User: The target is a bacterial zinc-binding domain-containing protein.

Target sequence: MEGKGEKMKPFENCPVCGGDLENRLVEKLLRGGGNTVSIKVYAEVCHRCGERLYAEDTVKSFEEIRTKLLRQEFTYFKILGQSFTVDENWHDKAIRPSL

Starting nanobody, numbered sequentially along the chain: QWQLVESGGGLVQAGGSLRLSCTASGFTSRIPVMGWYRQTAGNEREWVAFIFSSGTTYYADSVKGRFTISRDNAKNTVYLQMNSLKPEDTAVYYCATLFERGGEDYEYWGQGTPVTVSS

Structure prediction before any mutation:
Amino acid sequence: MEGKGEKMKPFENCPVCGGDLENRLVEKLLRGGGNTVSIKVYAEVCHRCGERLYAEDTVKSFEEIRTKLLRQEFTYFKILGQSFTVDENWHDKAIRPSL
Amino acid sequence: QWQLVESGGGLVQAGGSLRLSCTASGFTSRIPVMGWYRQTAGNEREWVAFIFSSGTTYYADSVKGRFTISRDNAKNTVYLQMNSLKPEDTAVYYCATLFERGGEDYEYWGQGTPVTVSS
Repeated sequence: MEGKGEKMKPFENCPVCGGDLENRLVEKLLRGGGNTVSIKVYAEVCHRCGERLYAEDTVKSFEEIRTKLLRQEFTYFKILGQSFTVDENWHDKAIRPSL
Repeated sequence: QWQLVESGGGLVQAGGSLRLSCTASGFTSRIPVMGWYRQTAGNEREWVAFIFSSGTTYYADSVKGRFTISRDNAKNTVYLQMNSLKPEDTAVYYCATLFERGGEDYEYWGQGTPVTVSS
């Protein structure tokens, strides 16, 4: 019971810059084993610098998902689409596709 | 200027113990979560243990019962007590915070402290 109250221990201010935080739904990308998972989760987001802070159970879930990605375990994952890199012959000088 | 500094790594025989520490500085307030990852050669980093400012802890299955994470919130310092060490625990251990800018993976990592467990 105790130690499970992330809502009962609110984030005060951004620990990086001191800015105000807003709770909102964000897309989180998790990478591992050559794959990427996208999930939508709630986070406290700093209005000033954009840092994200996640609840305790959310952080645990992220690391469980990364572990599944590393182990190539996809039982509960749905294919969302394909990921691509941009061809090195891309015509826009602002992009370096060989990142 | 933020900084994460790990220490306490070294060479130890199987069955032995080590205590790692990590101090965070340059942050404006209490860091909500800190933890440890480890990495072996040729592999991606894997999580080991996290501790929140509330005192809540999480452990990877491979270390439960052998490792204990703790923190001193006033100093933004986290400790990893590693007991009953096995050769499989050989890795570079990284301290990290678990928040990020822009929705990418974690931004705040230390330089790592190597741990070698000999058989």

Advisor: All structures and binding changes discussed here are computed predictions, not laboratory measurements.

User: If the nanobody carries Pro32→Ala in CDR1, does binding suffer?

Advisor: No, it is predicted to hold steady, and the starting design remains the reference. Pro32 rests against target Phe11 and Leu53, while alanine finds no lasting partner. The mutant also docks differently, so the tie says little about those contacts.

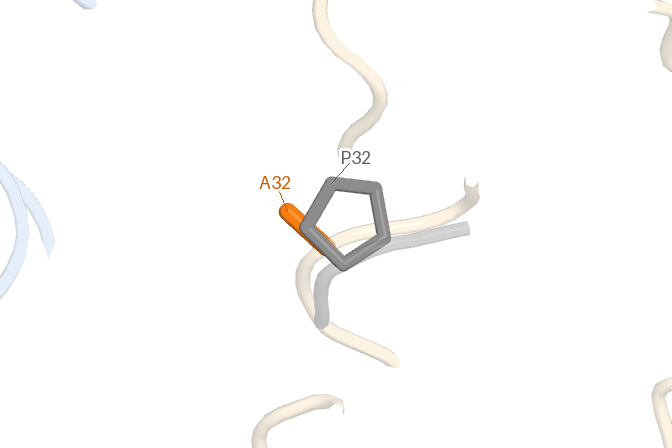
Pro32→Ala, with the old binder overlaid on the new pose; old side chains are gray, new ones orange, and target residues, when near enough to draw, blue. Dashes in these pictures mark polar contacts in a single prediction; the text counts only contacts that most of the models share.

User: Should I expect Phe52→Ser in CDR2 to leave binding intact, or change it?

Advisor: Expect a change for the worse. Phe52 lies against Glu56 and Val59 on a target helix, and the serine mutant cannot be placed reliably. A small polar group probably cannot replace the ring's broad surface.

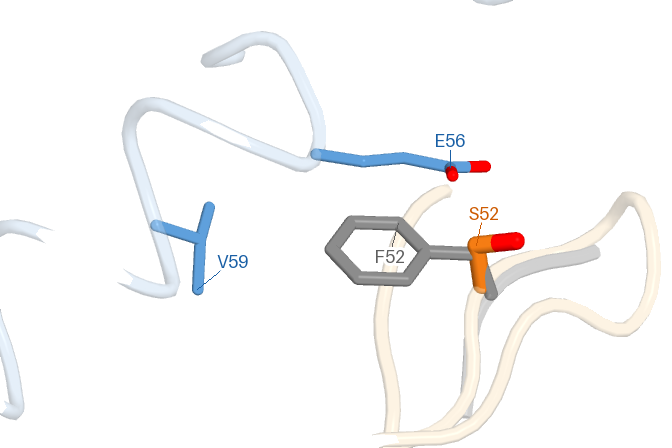
Phe52→Ser, overlaid on the earlier pose beside target Glu56 and Val59.

User: I need a binder at least as good as the reference. Does Arg30→Trp in CDR1 clear that bar?

Advisor: Yes, it matches the reference in predicted binding, without replacing it. Arginine only grazes target Pro15, and tryptophan merely brushes Phe11 and Pro15. Binder Arg101 gains contact with target Gly50, to no evident benefit.

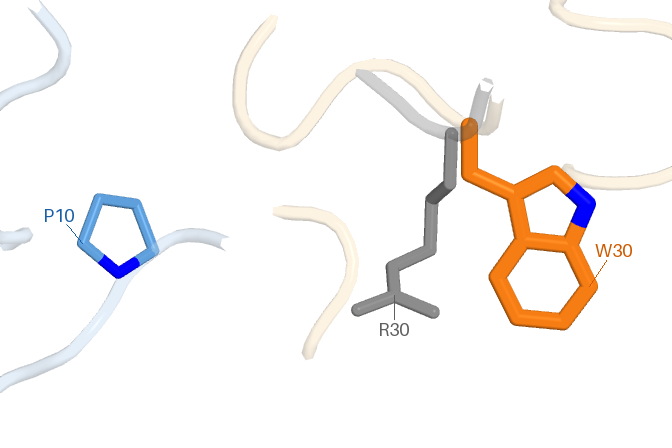
Arg30→Trp near target Pro10.

User: Asp105→Tyr in CDR3: keep or toss?

Advisor: Toss; predicted binding worsens. Asp105 forms a salt bridge with target Arg66, and the mutant has no dependable docking. Either the lost charge or the added bulk could be responsible.

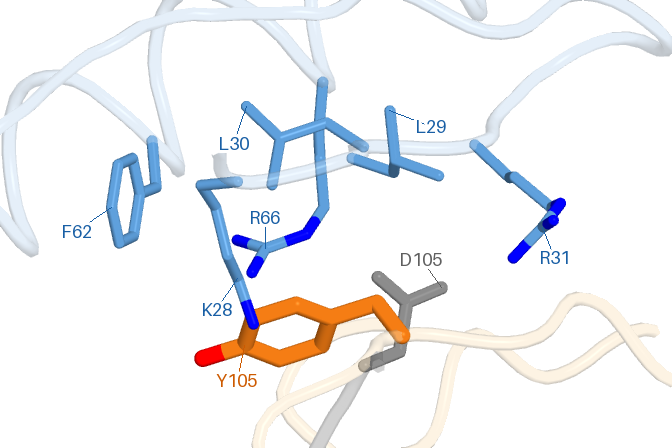
Asp105→Tyr near target Arg31, Phe62 and Arg66.

User: Would binding suffer with Phe52→Thr and Thr56→Ser together in CDR2?

Advisor: Yes, it is predicted to suffer. In the reference, Phe52 covers target Glu56 and Val59, while Thr56 touches and hydrogen-bonds to that glutamate. The mutant's placement is uncertain. Losing the ring is a plausible cause, given Phe52→Ser, but the two effects are not separated.

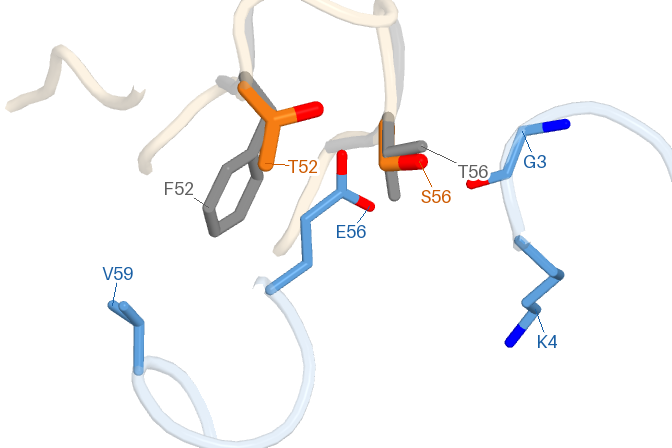
Phe52→Thr and Thr56→Ser, overlaid on the earlier pose near target Glu56 and Val59.

User: Does Phe52→Arg leave binding intact, or change it?

Advisor: It changes predicted binding for the worse, leaving no trustworthy pose. Arginine could in principle pair with target Glu56, but a flexible, charged chain seems a poor substitute for a flat ring against target Val59.

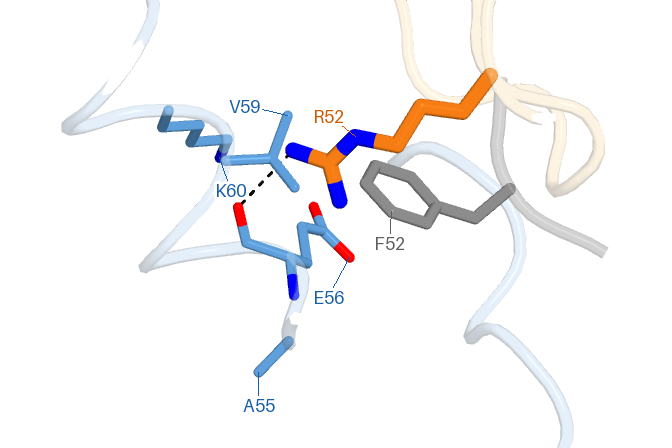
Phe52→Arg beside target Ala55, Glu56, Val59 and Lys60.

User: Is a mutant with Tyr58→Ile in CDR2 and Glu100→Arg in CDR3 at least as good as the reference?

Advisor: No, its predicted binding falls short, and its docking is unresolved. Tyr58 normally hydrogen-bonds to target Asp57 and leans on Lys60. Binder Glu100 forms a salt bridge with target Lys28, a hydrogen bond with Tyr54 and a backbone pairing with Arg52. Arginine there would face two positive side chains, a likely penalty, though losing the tyrosine may also matter.

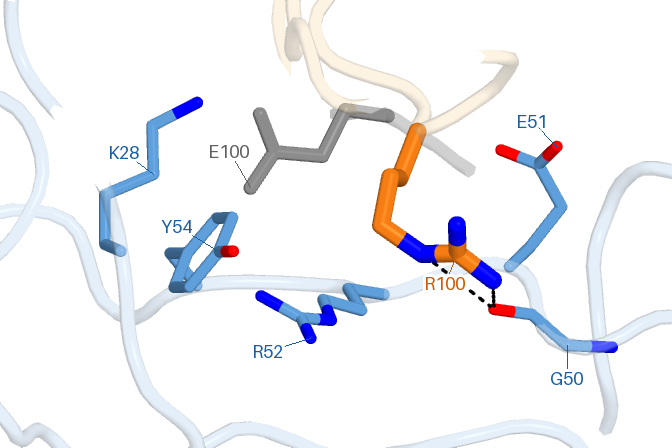
Glu100→Arg among target Lys28, Glu51, Arg52 and Tyr54.

User: Thr28→Met in CDR1: keep or toss, binding-wise?

Advisor: Toss; modelled binding weakens. Thr28 hydrogen-bonds to the target backbone at Cys14 and Pro15 and nestles against Cys17. No reliable pose emerges with methionine, which lacks the hydroxyl and may be too long to sit so close to this loop.

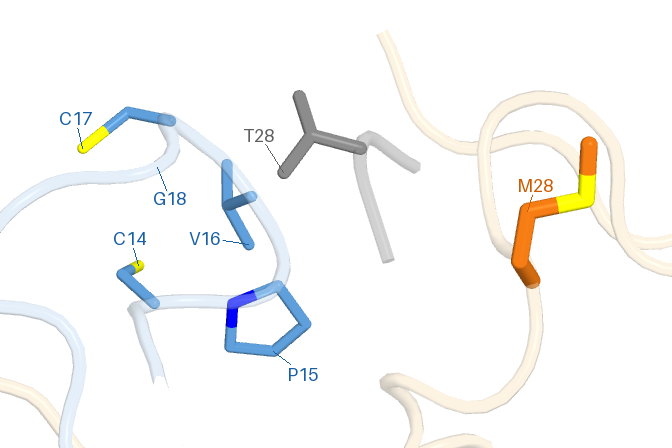
Thr28→Met, overlaid on the earlier pose beside target Cys14 through Gly18.

User: If Ser54→Asn in CDR2 is combined with Asp105→Tyr, does binding suffer?

Advisor: Yes, computed binding suffers, and the complex is poorly defined. Ser54 hydrogen-bonds to target Glu56 in the reference, and Asp105 pairs with target Arg66. Since Asp105→Tyr is unfavorable alone, the asparagine's own effect remains unknown.

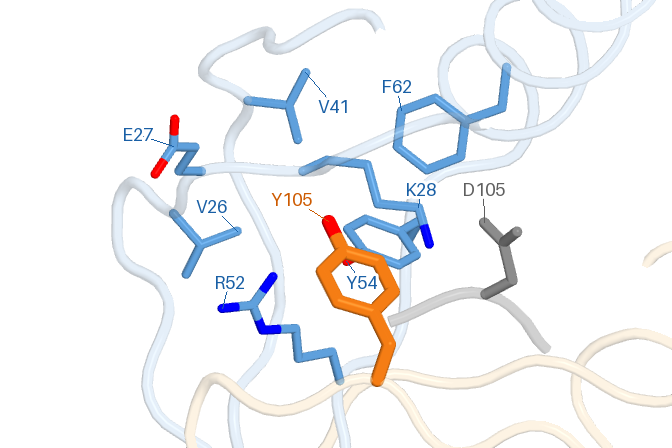
Asp105→Tyr, overlaid on the earlier pose near target Lys28, Arg52, Tyr54 and Phe62.

User: Should I expect Tyr58→Glu with Asp105→Lys to change binding?

Advisor: Yes, expect it to weaken. No convincing pose emerges, but the old contacts suggest repulsion: glutamate replaces a partner of target Asp57, and lysine replaces the partner of target Arg66. Either pairing of like charges could hurt.

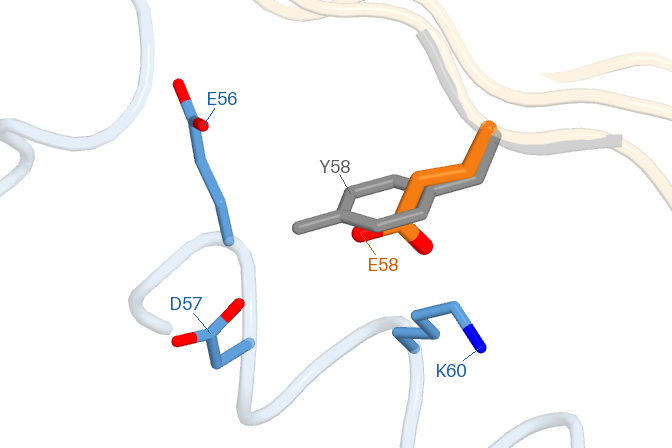
Tyr58→Glu, overlaid on the earlier pose near target Glu56, Asp57 and Lys60.

User: Does Glu104→Asp in CDR3 clear the bar set by the reference?

Advisor: Yes, it surpasses it in predicted binding and becomes the new reference. Aspartate keeps the salt bridge to target Arg31 and adds a hydrogen bond from its backbone to target Lys28. Binder Arg101 also meets target Gly50. With the same charge on a side chain one carbon shorter, the loop may settle closer to the target strand.

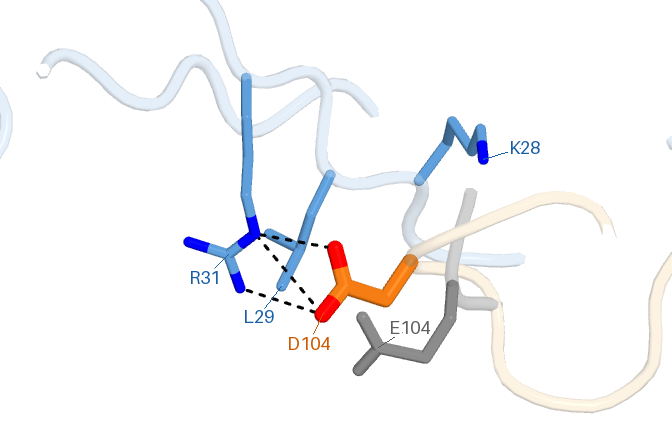
Glu104→Asp beside target Lys28, Leu29 and Arg31.

User: Phe99→Pro with Tyr108→Ser, both in CDR3: keep or toss?

Advisor: Toss; predicted binding worsens sharply. Proline still touches target Pro15, Val16, Glu51 and Leu53, but serine gives up Tyr108's contact with target Val16 and its hydrogen bond to Glu51. Binder Trp2 picks up those partners, while Thr28 and Ser29 in CDR1 lose hydrogen bonds to the target backbone. Removing both rings appears to loosen the neighboring loop's grip.

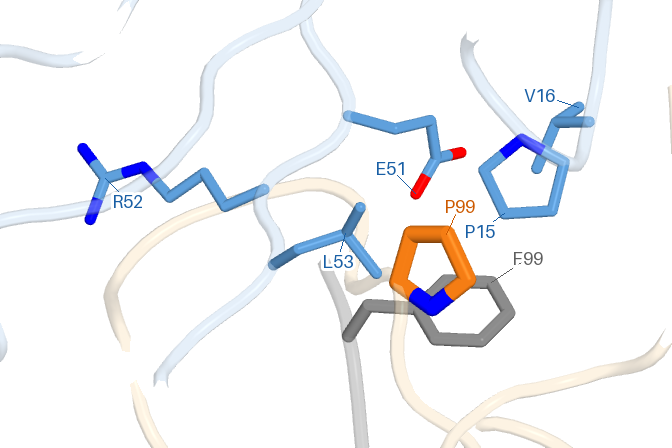
Phe99→Pro among target Pro15, Val16, Glu51 and Leu53.

User: Would binding suffer from Phe52→Asn in CDR2 plus Tyr106→Asp in CDR3?

Advisor: Yes, the predicted loss is large. The mutant has no credible placement, and it lacks both the ring against target Glu56 and Val59 and the one against target Tyr54. Small polar residues probably cover these surfaces poorly, though the blame cannot be divided.

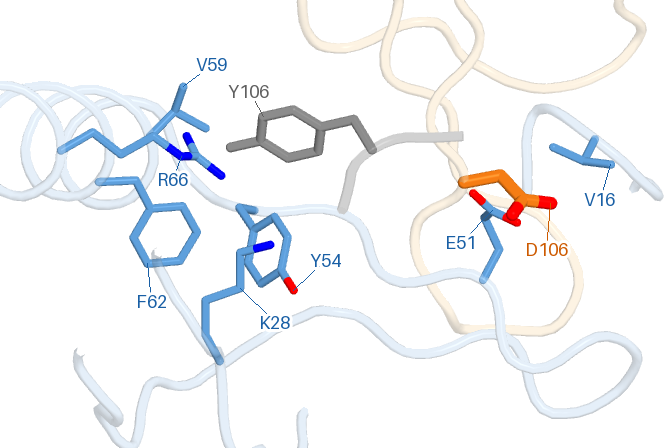
Tyr106→Asp, overlaid on the earlier pose near target Lys28, Tyr54 and Phe62.

User: Do Tyr58→Phe and Tyr106→Lys together leave binding intact?

Advisor: No, they change it for the worse in the prediction. Phe58 stays against target Lys60 and also reaches Glu56, but Lys106 loses the tyrosine's contact with target Tyr54. Nearby, binder Gly103 loses its backbone bond to target Leu29, and binder Asp104 lets go of target Lys28 and Arg31. That points toward a disturbed CDR3, although neither substitution is tested alone.

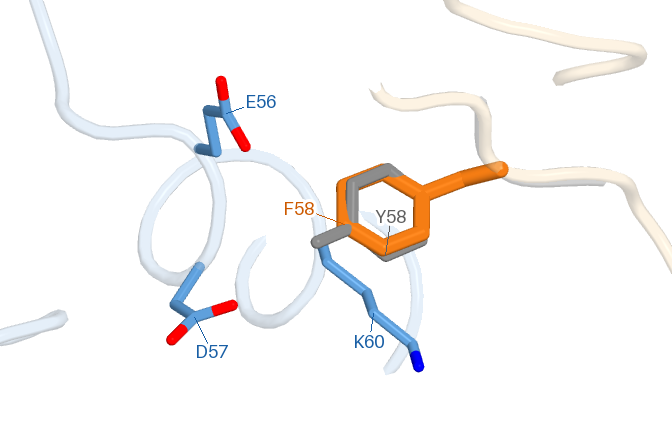
Tyr58→Phe beside target Glu56, Asp57 and Lys60.

User: I need to match the reference at least. Does Phe50→Tyr in CDR2 manage that?

Advisor: No, its predicted binding falls far short. Both rings touch target Val59 and Glu63, and the only contact lost is framework Tyr37's packing against that glutamate. The contacts do not explain so large a drop, though burying an unpaired hydroxyl might contribute.

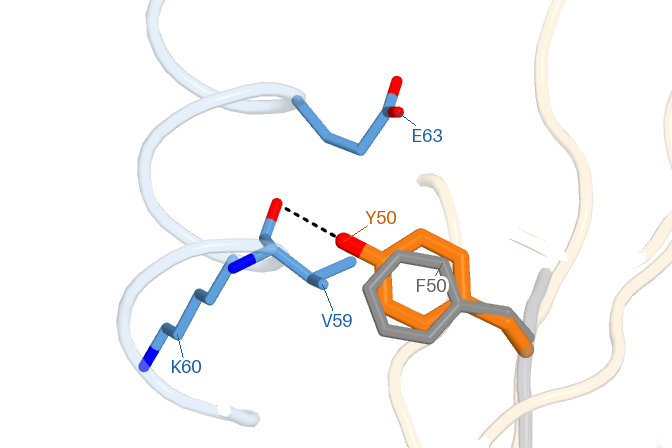
Phe50→Tyr beside target Val59, Lys60 and Glu63.

User: Phe52→Thr with Thr56→Arg: keep or toss?

Advisor: Toss; computed binding worsens. The nanobody adopts another pose, with Thr52 against target Glu63 and Arg56 just skimming target Glu64. Both positions lose their hold on target Glu56, suggesting that the original pair helps locate CDR2 on the helix.

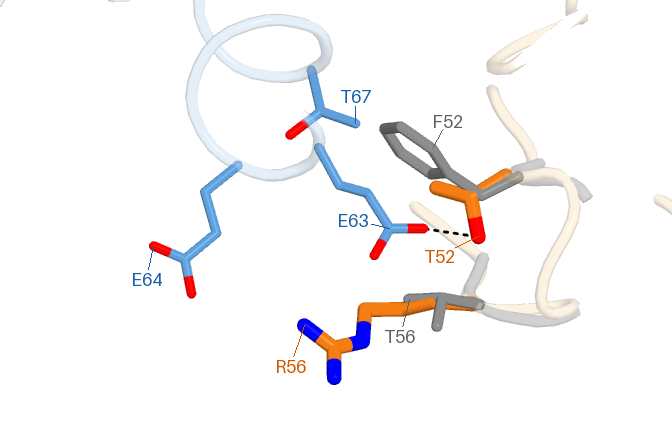
Phe52→Thr and Thr56→Arg near target Glu63, Glu64 and Thr67, with the old binder overlaid on the new pose.

User: If Phe52→Tyr and Thr56→Ser are made together, does binding suffer?

Advisor: No, it is predicted to improve, and this mutant becomes the reference. Tyr52 keeps the contacts with target Glu56 and Val59, extends to Phe11 and Ala55, and hydrogen-bonds to the target backbone at Tyr54, Ala55 and Glu56. Ser56 loses threonine's packing but retains the hydrogen bond to target Glu56, and binder Tyr106 gains one to target Glu63. A ring whose hydroxyl finds partners plausibly explains the gain, but serine's share is not isolated.

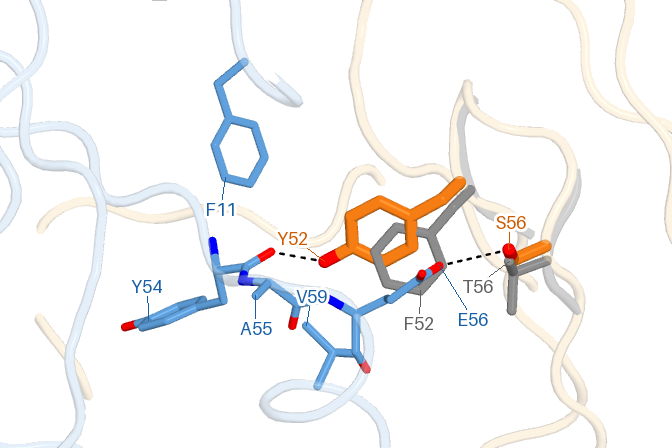
Phe52→Tyr and Thr56→Ser among target Phe11, Tyr54, Ala55, Glu56 and Val59.

User: Should I expect Phe27→Tyr in CDR1 with Tyr52→Val to leave binding intact, or change it?

Advisor: Expect a large change for the worse, with no well-defined complex. Phe27 sits against target Pro15 and Val16, a nonpolar patch that may not welcome a hydroxyl. Valine has neither Tyr52's ring nor its hydroxyl for bonding to the target backbone. Both substitutions could contribute.

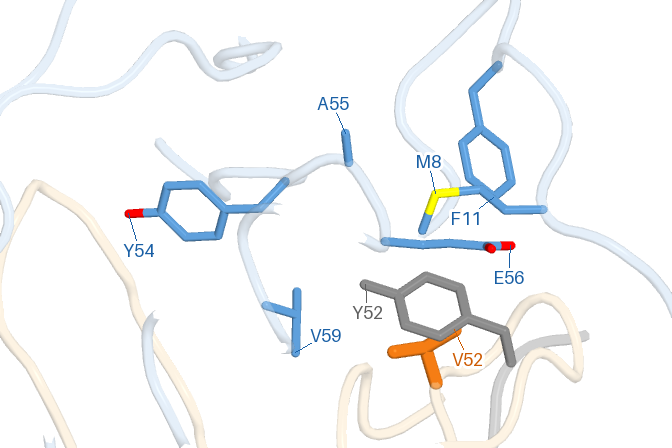
Tyr52→Val near target Phe11, Tyr54, Glu56 and Val59.

User: Does Phe99→Tyr in CDR3 measure up to the reference?

Advisor: No, it is predicted to fall far short. Phe99 fits among target Pro15, Val16, Glu51 and Leu53, and the mutant cannot be docked with confidence. This largely nonpolar site may offer neither room nor a partner for the hydroxyl.

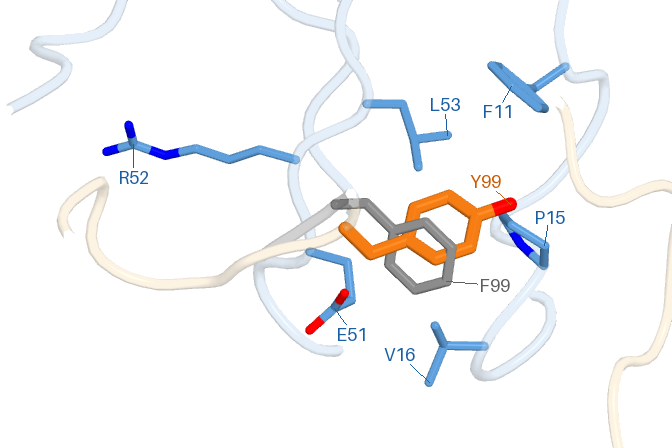
Phe99→Tyr among target Phe11, Pro15, Val16, Glu51 and Leu53.

User: Which design ranks best overall?

Advisor: The one carrying Phe52→Tyr, Thr56→Ser and Glu104→Asp. Its predicted binding is far better than the starting design's, with moderate confidence in the modelled interface.

Its sequence: QWQLVESGGGLVQAGGSLRLSCTASGFTSRIPVMGWYRQTAGNEREWVAFIYSSGSTYYADSVKGRFTISRDNAKNTVYLQMNSLKPEDTAVYYCATLFERGGDDYEYWGQGTPVTVSS

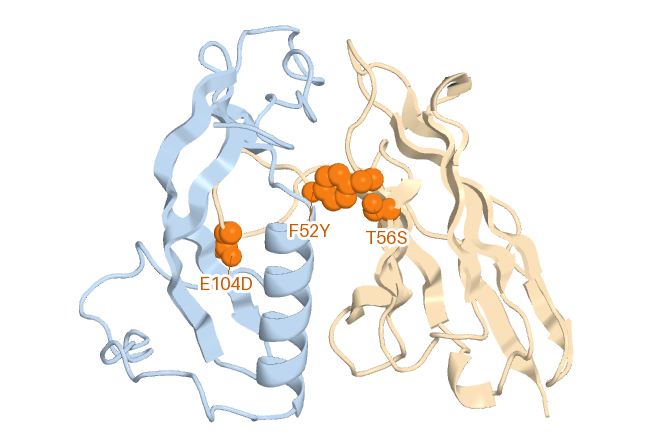
The final complex, with the target pale blue, the binder pale orange and the side chains that differ from the start as orange spheres.

User: What does this target want from a binder?

Advisor: The predictions favor aromatic rings on its nonpolar patches. Binder Phe27, Phe99 and Tyr108 gather around target Val16, while binder Phe50 and Tyr52 cover target Val59. Position 52 does best as tyrosine, tested alongside Ser56, and every mutant without a ring there ranks lower.

Around these rings, they favor well-matched polar groups: Thr28 against the backbone of the target's cysteine-bearing loop, a small hydroxyl at 56 facing target Glu56, and acidic CDR3 residues facing positive charges. Glu100 pairs with target Lys28, and the short Asp104 with target Arg31. Asp105 also seems worth keeping, although its salt bridge is absent from the final model.

They disfavor a long nonpolar residue at 28 and added hydroxyls at 50 or 99. On the less direct evidence of paired substitutions, they also disfavor positive charges at 100 or 105 and the loss of the tyrosines at 106 or 108.